Antibody edits against a tetratricopeptide protein

A largely helical surface that mixes acids, amides and hydrophobic side chains poses a chemical problem: a binder must cover the greasy parts while finding partners for the polar groups it buries. Here the target is a tetratricopeptide protein, or possibly one domain of it, from an unclassified Pseudanabaena, and the binder is an antibody Fv. All structures and outcomes below come from computation, and none from measurement.

Target sequence: MGEALLKLENYSEAETKIQESLVISQEINFKELIADSFKALAAIAHQTNQPQLALTHCQAALSVSQELGIPLVKDCEELLAKIQDDLESV

Starting Fv: VH: EVQLVESGGGLVQPGGSLRLSCAASGYTFSKGIMNWVRQAPGKGLEWVGDILIKKGKTNYNQNFKDRFTISRDKSKNTAYLQMNSLRAEDTAVYYCARDLIVGPDGGDFDYWGQGTLVTVSS VL: DIQMTQSPSSLSASVGDRVTITCRASESFRLYLGNSVNWFQQKPGKAPKLLIYSTSKLQSGVPSRFSGSGSGTDFTLTISSLQPEDFATYYCHQERLGLVAFGQGTKVEIK

Computed backbone of the complex, before any changes:
Amino acid sequence: MGEALLKLENYSEAETKIQESLVISQEINFKELIADSFKALAAIAHQTNQPQLALTHCQAALSVSQELGIPLVKDCEELLAKIQDDLESV
Amino acid sequence: EVQLVESGGGLVQPGGSLRLSCAASGYTFSKGIMNWVRQAPGKGLEWVGDILIKKGKTNYNQNFKDRFTISRDKSKNTAYLQMNSLRAEDTAVYYCARDLIVGPDGGDFDYWGQGTLVTVSS
Amino acid sequence: DIQMTQSPSSLSASVGDRVTITCRASESFRLYLGNSVNWFQQKPGKAPKLLIYSTSKLQSGVPSRFSGSGSGTDFTLTISSLQPEDFATYYCHQERLGLVAFGQGTKVEIK
């Protein structure tokens, strides 16, 4: 749901759904869903001109993904590079 | 010193269009995000949208996305708000306010212009 | 939709009083980790001025009588000893979600 809303650029609805997912995943300690949720929040923050917030969420997603050793690590690294480009001067 | 100066406000009829400008000085324009915020008479602040100056990427309050367009000209250190299909409820003082991306010696919206009044009246 | 609700909508106080203004984010923010708010002062006919950012950090040049606190959905601006120049309207603002929202404002009047 959240990913499809991102593709439609409906960021307000996407963020709400992703935050609901994050809360549930934290309540049941489902770490893979936690990582997915933080990565999705980072993508929203990046697209909505909040690069510092995007960095915070992306680093959280990367940390959990690395702990788990899951393929999401590469996606987080790619997003991190884009966020860092926004934070650096031209 | 950082300065933001809005211009282009005035009286316009419903259905009309108006383009506001925000001239920035005193900092590296390309390192920032420029916001547009409006305030109807006697009312609170309402965010209109922003633009990442470096890349030109925009983000809008959904209430304005189809009628208002934010842009910039880096060579003139100026951001713009193009307003179309204006309605009476768009009557407000329009402010620009900046965010800096790097070096948070302060928070977002740390400098504001003086505002420019837009009146939409028949 | 994202809403920031301030309380009270207006207040009157004397010079030297401690003043507290609260800001509540809508329930859609209730579960968001790392919520923070900014606080702005606006005097009649003037642009807003940033007072507090990241919930509790004092903007440069702002008197130390201003302070901010809070977490989750509930945030507070405090003026420890109200001065005559503090007559203004105060707005909270959420900085940490894909949207930008301002509270409706709290008008502070000096008795």

Binder residues are marked HC (heavy chain) or LC (light chain) and numbered sequentially along each chain. Each variant is compared with the parent sequence, the best design so far. The first parent sequence has no reliably modelled pose, so its contacts are unknown.

1. Q: What does HC I51N/LC Y32S/LC L97N do, putting small polar side chains in CDR-H2, CDR-L1 and CDR-L3? A: The variant ranks worse and is dropped. Its pose is also uncertain, so no contact explains the result.

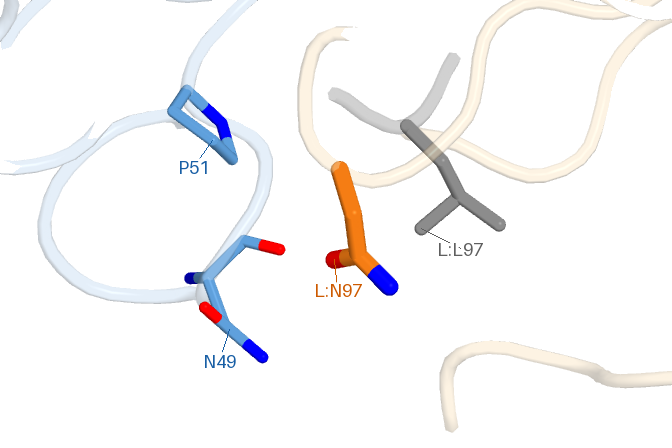
LC L97N with target Asn49 and Pro51; in all close-ups the old side chain is gray, the new one orange and target residues blue. Dashes in these pictures mark polar contacts in a single prediction; only those that persist from model to model count as bonds in the text.

2. Q: How does HC L52K fare, exchanging a hydrophobic CDR-H2 side chain for a positive one? A: Predicted binding is weaker, and the parent sequence stays. The added charge brings no dependable pose in which to look for a cause.

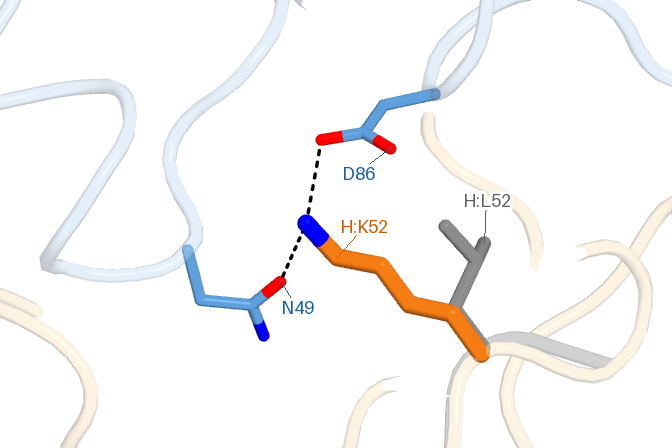
HC L52K with target Asn49 and Asp86.

3. Q: HC K57H/LC L97G/LC L99G replaces a CDR-H2 lysine and removes two CDR-L3 side chains. What follows? A: Predicted affinity falls, and the edits are discarded. The pose remains unresolved. Glycines may loosen the loop, but their effect cannot be separated from the histidine's.

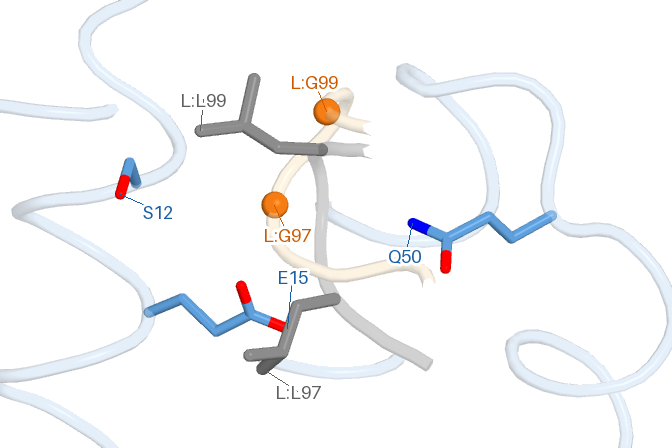
LC L97G/L99G with target Ser12, Glu15 and Gln50.

4. Q: What comes of HC K54Y, which trades a CDR-H2 charge for an aromatic ring? A: It is predicted to bind more weakly and is set aside. Neither version docks convincingly, leaving the reason open.

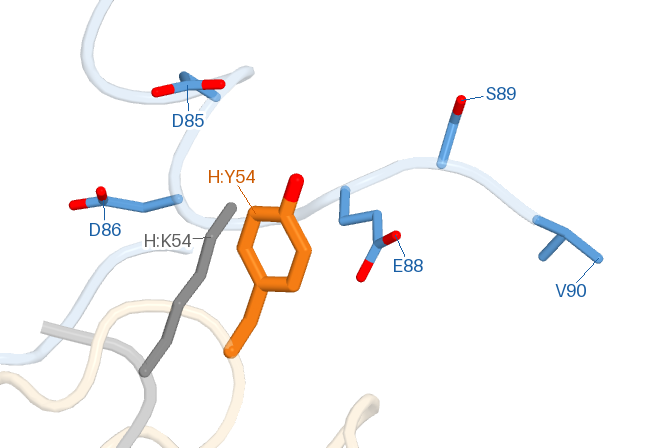
HC K54Y with target Asp85, Asp86, Glu88, Ser89 and Val90.

5. Q: LC E95R reverses a charge in CDR-L3. How does it compare? A: The variant ranks better and becomes the parent sequence. A credible pose appears, with LC Arg95 donating a hydrogen bond to the backbone of target Thr48 and lying against Gln50. Arginine can serve a backbone carbonyl as glutamate cannot, and the reversal probably also suits this acid-rich target.

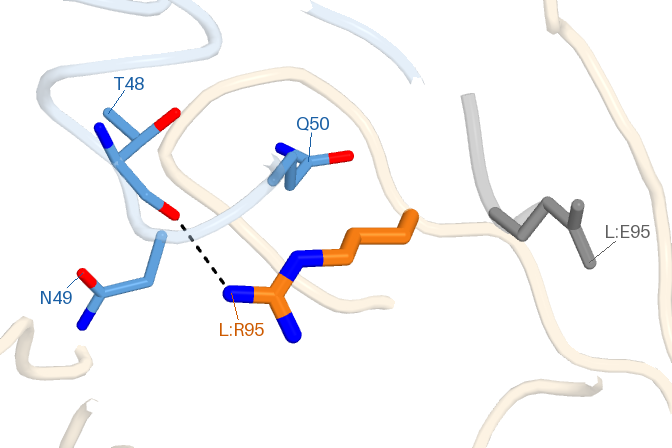
LC E95R with target Thr48, Asn49 and Gln50.

6. Q: HC Leu52 rests on target Asp86, LC Leu33 packs against Phe38 and His57 and hydrogen-bonds to the latter through its backbone, and LC Gly98 grazes Tyr11, Thr48 and Gln50. What does HC L52S/LC L33I/LC G98L do? A: It is predicted to destabilize the complex and is not kept. The pose becomes uncertain. Lost packing or crowding at the former glycine could be responsible, but no edit is isolated.

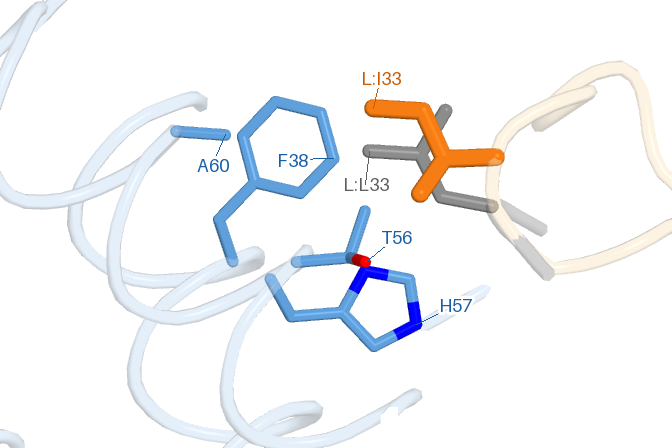
LC L33I with target Phe38, Thr56, His57 and Ala60.

7. Q: HC Lys57 forms a salt bridge with target Asp86 and hydrogen bonds with the His46 backbone and, through its own backbone, Asn49. LC Tyr32 lies against Glu15 and Gln19, and LC Leu33 against Phe38 and His57. How does HC K57L/LC Y32T/LC L33A rank? A: It ranks far worse, so the parent sequence stands. No clear pose survives. Leucine cannot make the salt bridge and both CDR-L1 side chains shrink, so the cost may be shared.

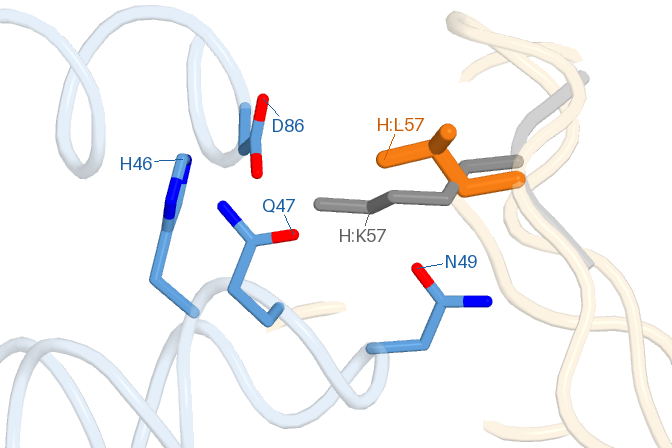
HC K57L with target His46, Gln47, Asn49 and Asp86.

8. Q: HC Pro104 in CDR-H3 has no lasting contact with the target. What is the effect of HC P104F? A: Predicted affinity is about unchanged, and the edit is not adopted. The ring finds no steady partner either, which may explain the indifference. Elsewhere, LC Leu33 stops packing on target His57.

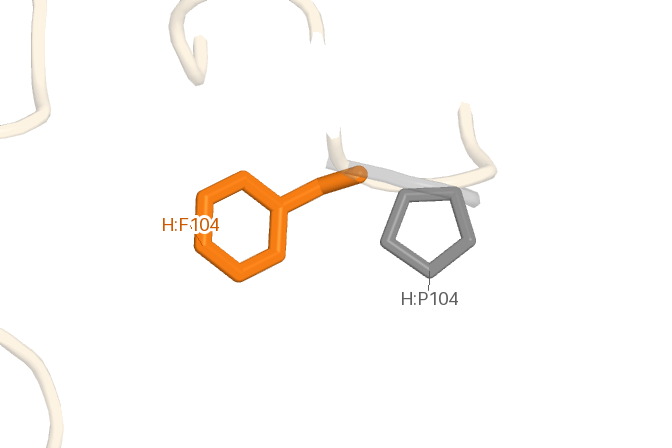
HC P104F, with no target residue near enough to draw.

9. Q: HC Lys57 engages target His46, Asn49 and Asp86. What happens with HC K57E alone? A: Predicted binding is much weaker, and the lysine stays. The variant has no trustworthy pose. A carboxylate would probably repel Asp86, and it cannot donate a hydrogen bond to the His46 carbonyl.

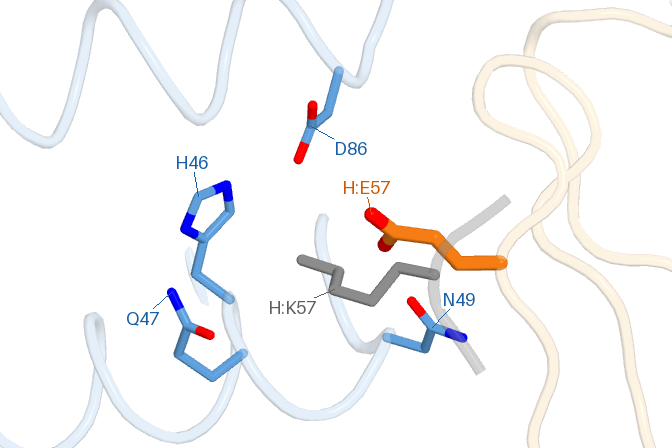
HC K57E with target His46, Gln47, Asn49 and Asp86.

10. Q: HC Lys31 in CDR-H1 leans on target Ser89. What does the shorter, branched side chain of HC K31V do? A: Predicted affinity falls sharply, and the variant is dropped. Its pose is no longer well defined. That modest contact does not explain so large a loss, though the lysine's charge may matter near the target's acidic C-terminal stretch.

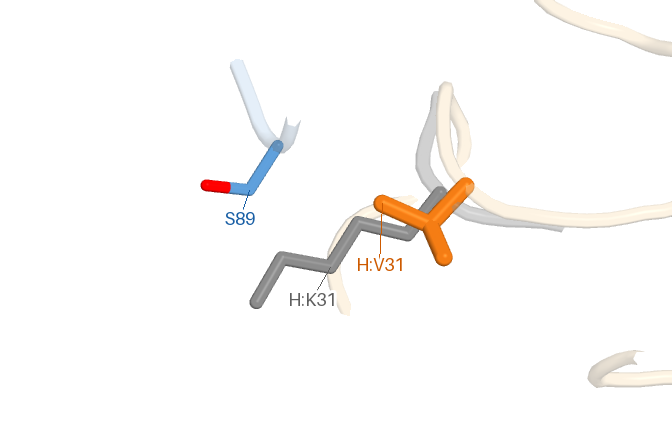
HC K31V with target Ser89.

11. Q: HC K57R swaps one base for another at the position facing target His46, Asn49 and Asp86. What results? A: The variant is predicted to bind much more tightly and becomes the parent sequence. HC Arg57 keeps the lysine's interactions, adds a hydrogen bond to Asn49 and packs against His46, Gln47 and Asn49. HC Lys54 also gains a hydrogen bond to the target Glu88 backbone and contact with Val90. The broad guanidinium group probably serves more partners at once than a single amine can.

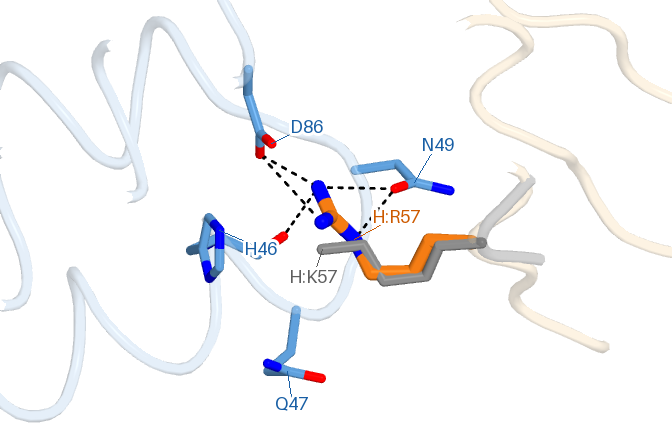
HC K57R with target His46, Gln47, Asn49 and Asp86.

12. Q: LC Tyr32 now packs against target Gln19. How does LC Y32R compare? A: It ranks about level, and the tyrosine is retained. The arginine only brushes Gln19 and Leu53. HC Gln62 gains a hydrogen bond to the target Glu9 backbone while HC Asn59 loses one to the Thr48 backbone, so the changes may cancel.

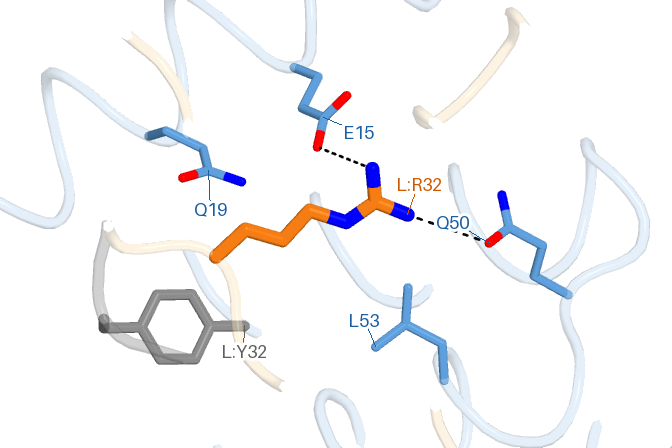
LC Y32R with target Glu15, Gln19, Gln50 and Leu53.

13. Q: HC Lys31 now just skims target Ser89, and LC Arg95 holds Thr48 and Gln50. LC Leu97 packs against Glu15, Ile44 and Ala45, with a hydrogen bond from its backbone to Glu15. What does HC K31Y/LC R95T/LC L97N do? A: It is predicted to destabilize the complex greatly and is discarded. The pose becomes unreliable. Two positive charges go and an amide replaces a leucine on a hydrophobic patch, and any of these could contribute.

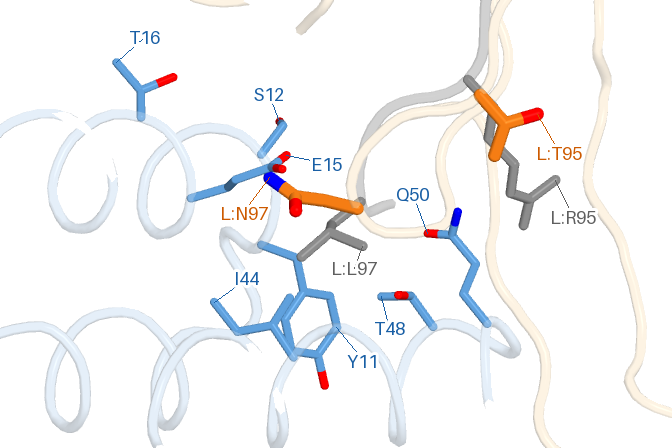
LC R95T/L97N with target residues including Glu15, Ile44, Thr48 and Gln50.

14. Q: In the present parent sequence, HC Pro104 lightly touches target Leu53. What does HC P104F do in this setting? A: Predicted binding hardly moves, and the parent sequence stays. The ring again has no consistent contact. LC Phe29 gains packing on target Gln19, perhaps offset by HC Asn59 losing its hydrogen bond to the Thr48 backbone.

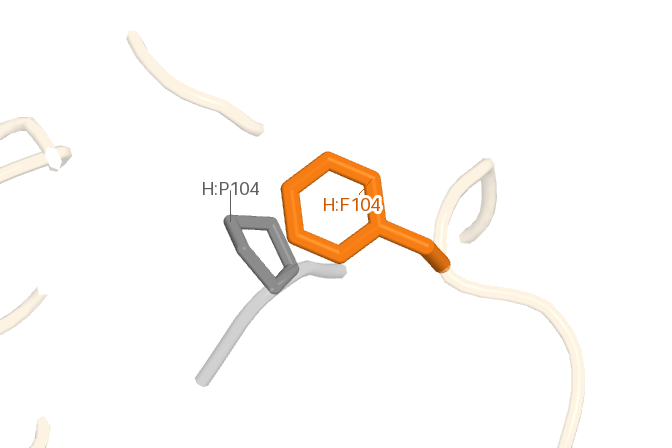
HC P104F, with no target residue within drawing range.

15. Q: HC Gly103 and HC Asp108 have no steady target partners, and HC Pro104 grazes target Leu53. How does the CDR-H3 variant HC G103Y/P104F/D108N fare? A: Predicted affinity rises, and all three edits are kept. HC Phe104 packs against target Gln52 and Leu53, HC Tyr103 brushes Gln52, and HC Asn108 makes no lasting contact. Hydrogen bonds appear from HC Gln62 to the target Glu9 backbone and from LC Glu27 to Thr16, while HC Lys54 leaves Val90 and HC Ile101 leaves Pro51. Since HC P104F alone is neutral, its companions may position the ring or help by removing a negative charge.

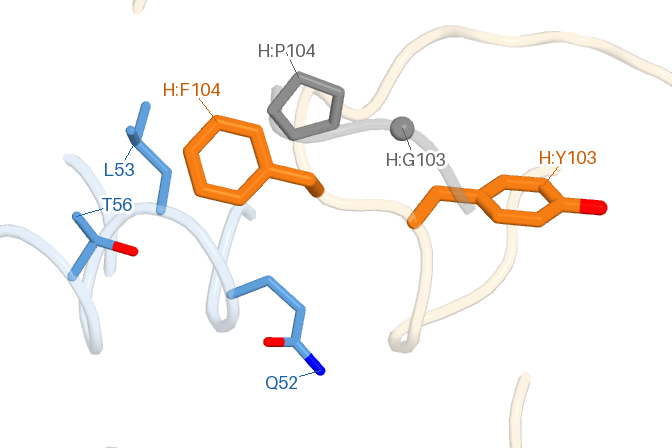
HC G103Y/P104F with target Gln52, Leu53 and Thr56.

This last variant is the best overall. It carries LC E95R and HC K57R/G103Y/P104F/D108N, ranks far better than the start and has a confidently modelled interface.

Final Fv: VH: EVQLVESGGGLVQPGGSLRLSCAASGYTFSKGIMNWVRQAPGKGLEWVGDILIKKGRTNYNQNFKDRFTISRDKSKNTAYLQMNSLRAEDTAVYYCARDLIVYFDGGNFDYWGQGTLVTVSS VL: DIQMTQSPSSLSASVGDRVTITCRASESFRLYLGNSVNWFQQKPGKAPKLLIYSTSKLQSGVPSRFSGSGSGTDFTLTISSLQPEDFATYYCHQRRLGLVAFGQGTKVEIK

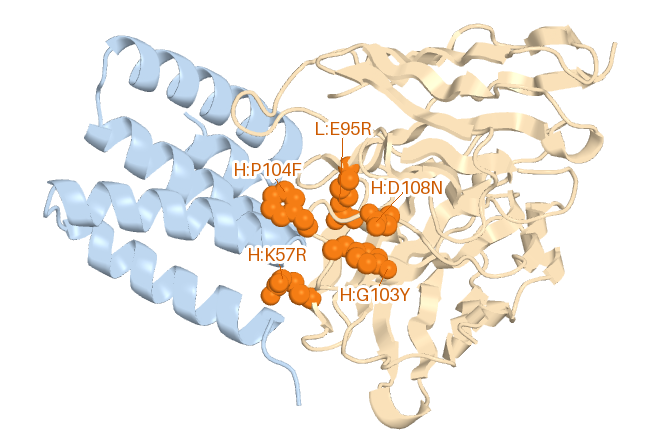
The final complex, with the target pale blue, the binder pale orange and side chains that differ from the start as orange spheres.

For this target, the predictions favor long, positive hydrogen-bond donors at two positions, each supported by a single edit. HC Arg57 links target His46 and Asn49 with Asp86, and LC Arg95 reaches the Thr48 backbone. The final model extends the pattern, pairing HC Lys55 with target Asp85, framework HC Lys65 with Glu9, and LC Arg96 with Glu15.

Hydrophobic and aromatic side chains supply the modelled packing: LC Leu97 on target Ile44 and Ala45, HC Ile101 on Leu87, and HC Phe104 on Gln52 and Leu53, the last seen only with its companion edits. LC Tyr32 covers target Leu22, Phe38, Leu41 and His57, although arginine is tolerated there in an earlier parent sequence.

The predictions disfavor glutamate at HC position 57 or LC position 95, and valine in place of HC Lys31. Replacing LC Leu97 with asparagine or glycine also looks unwise, though those edits are never tested alone. Positive charge appears to need the right placement, since adding it at HC position 52 ranks worse in the starting design.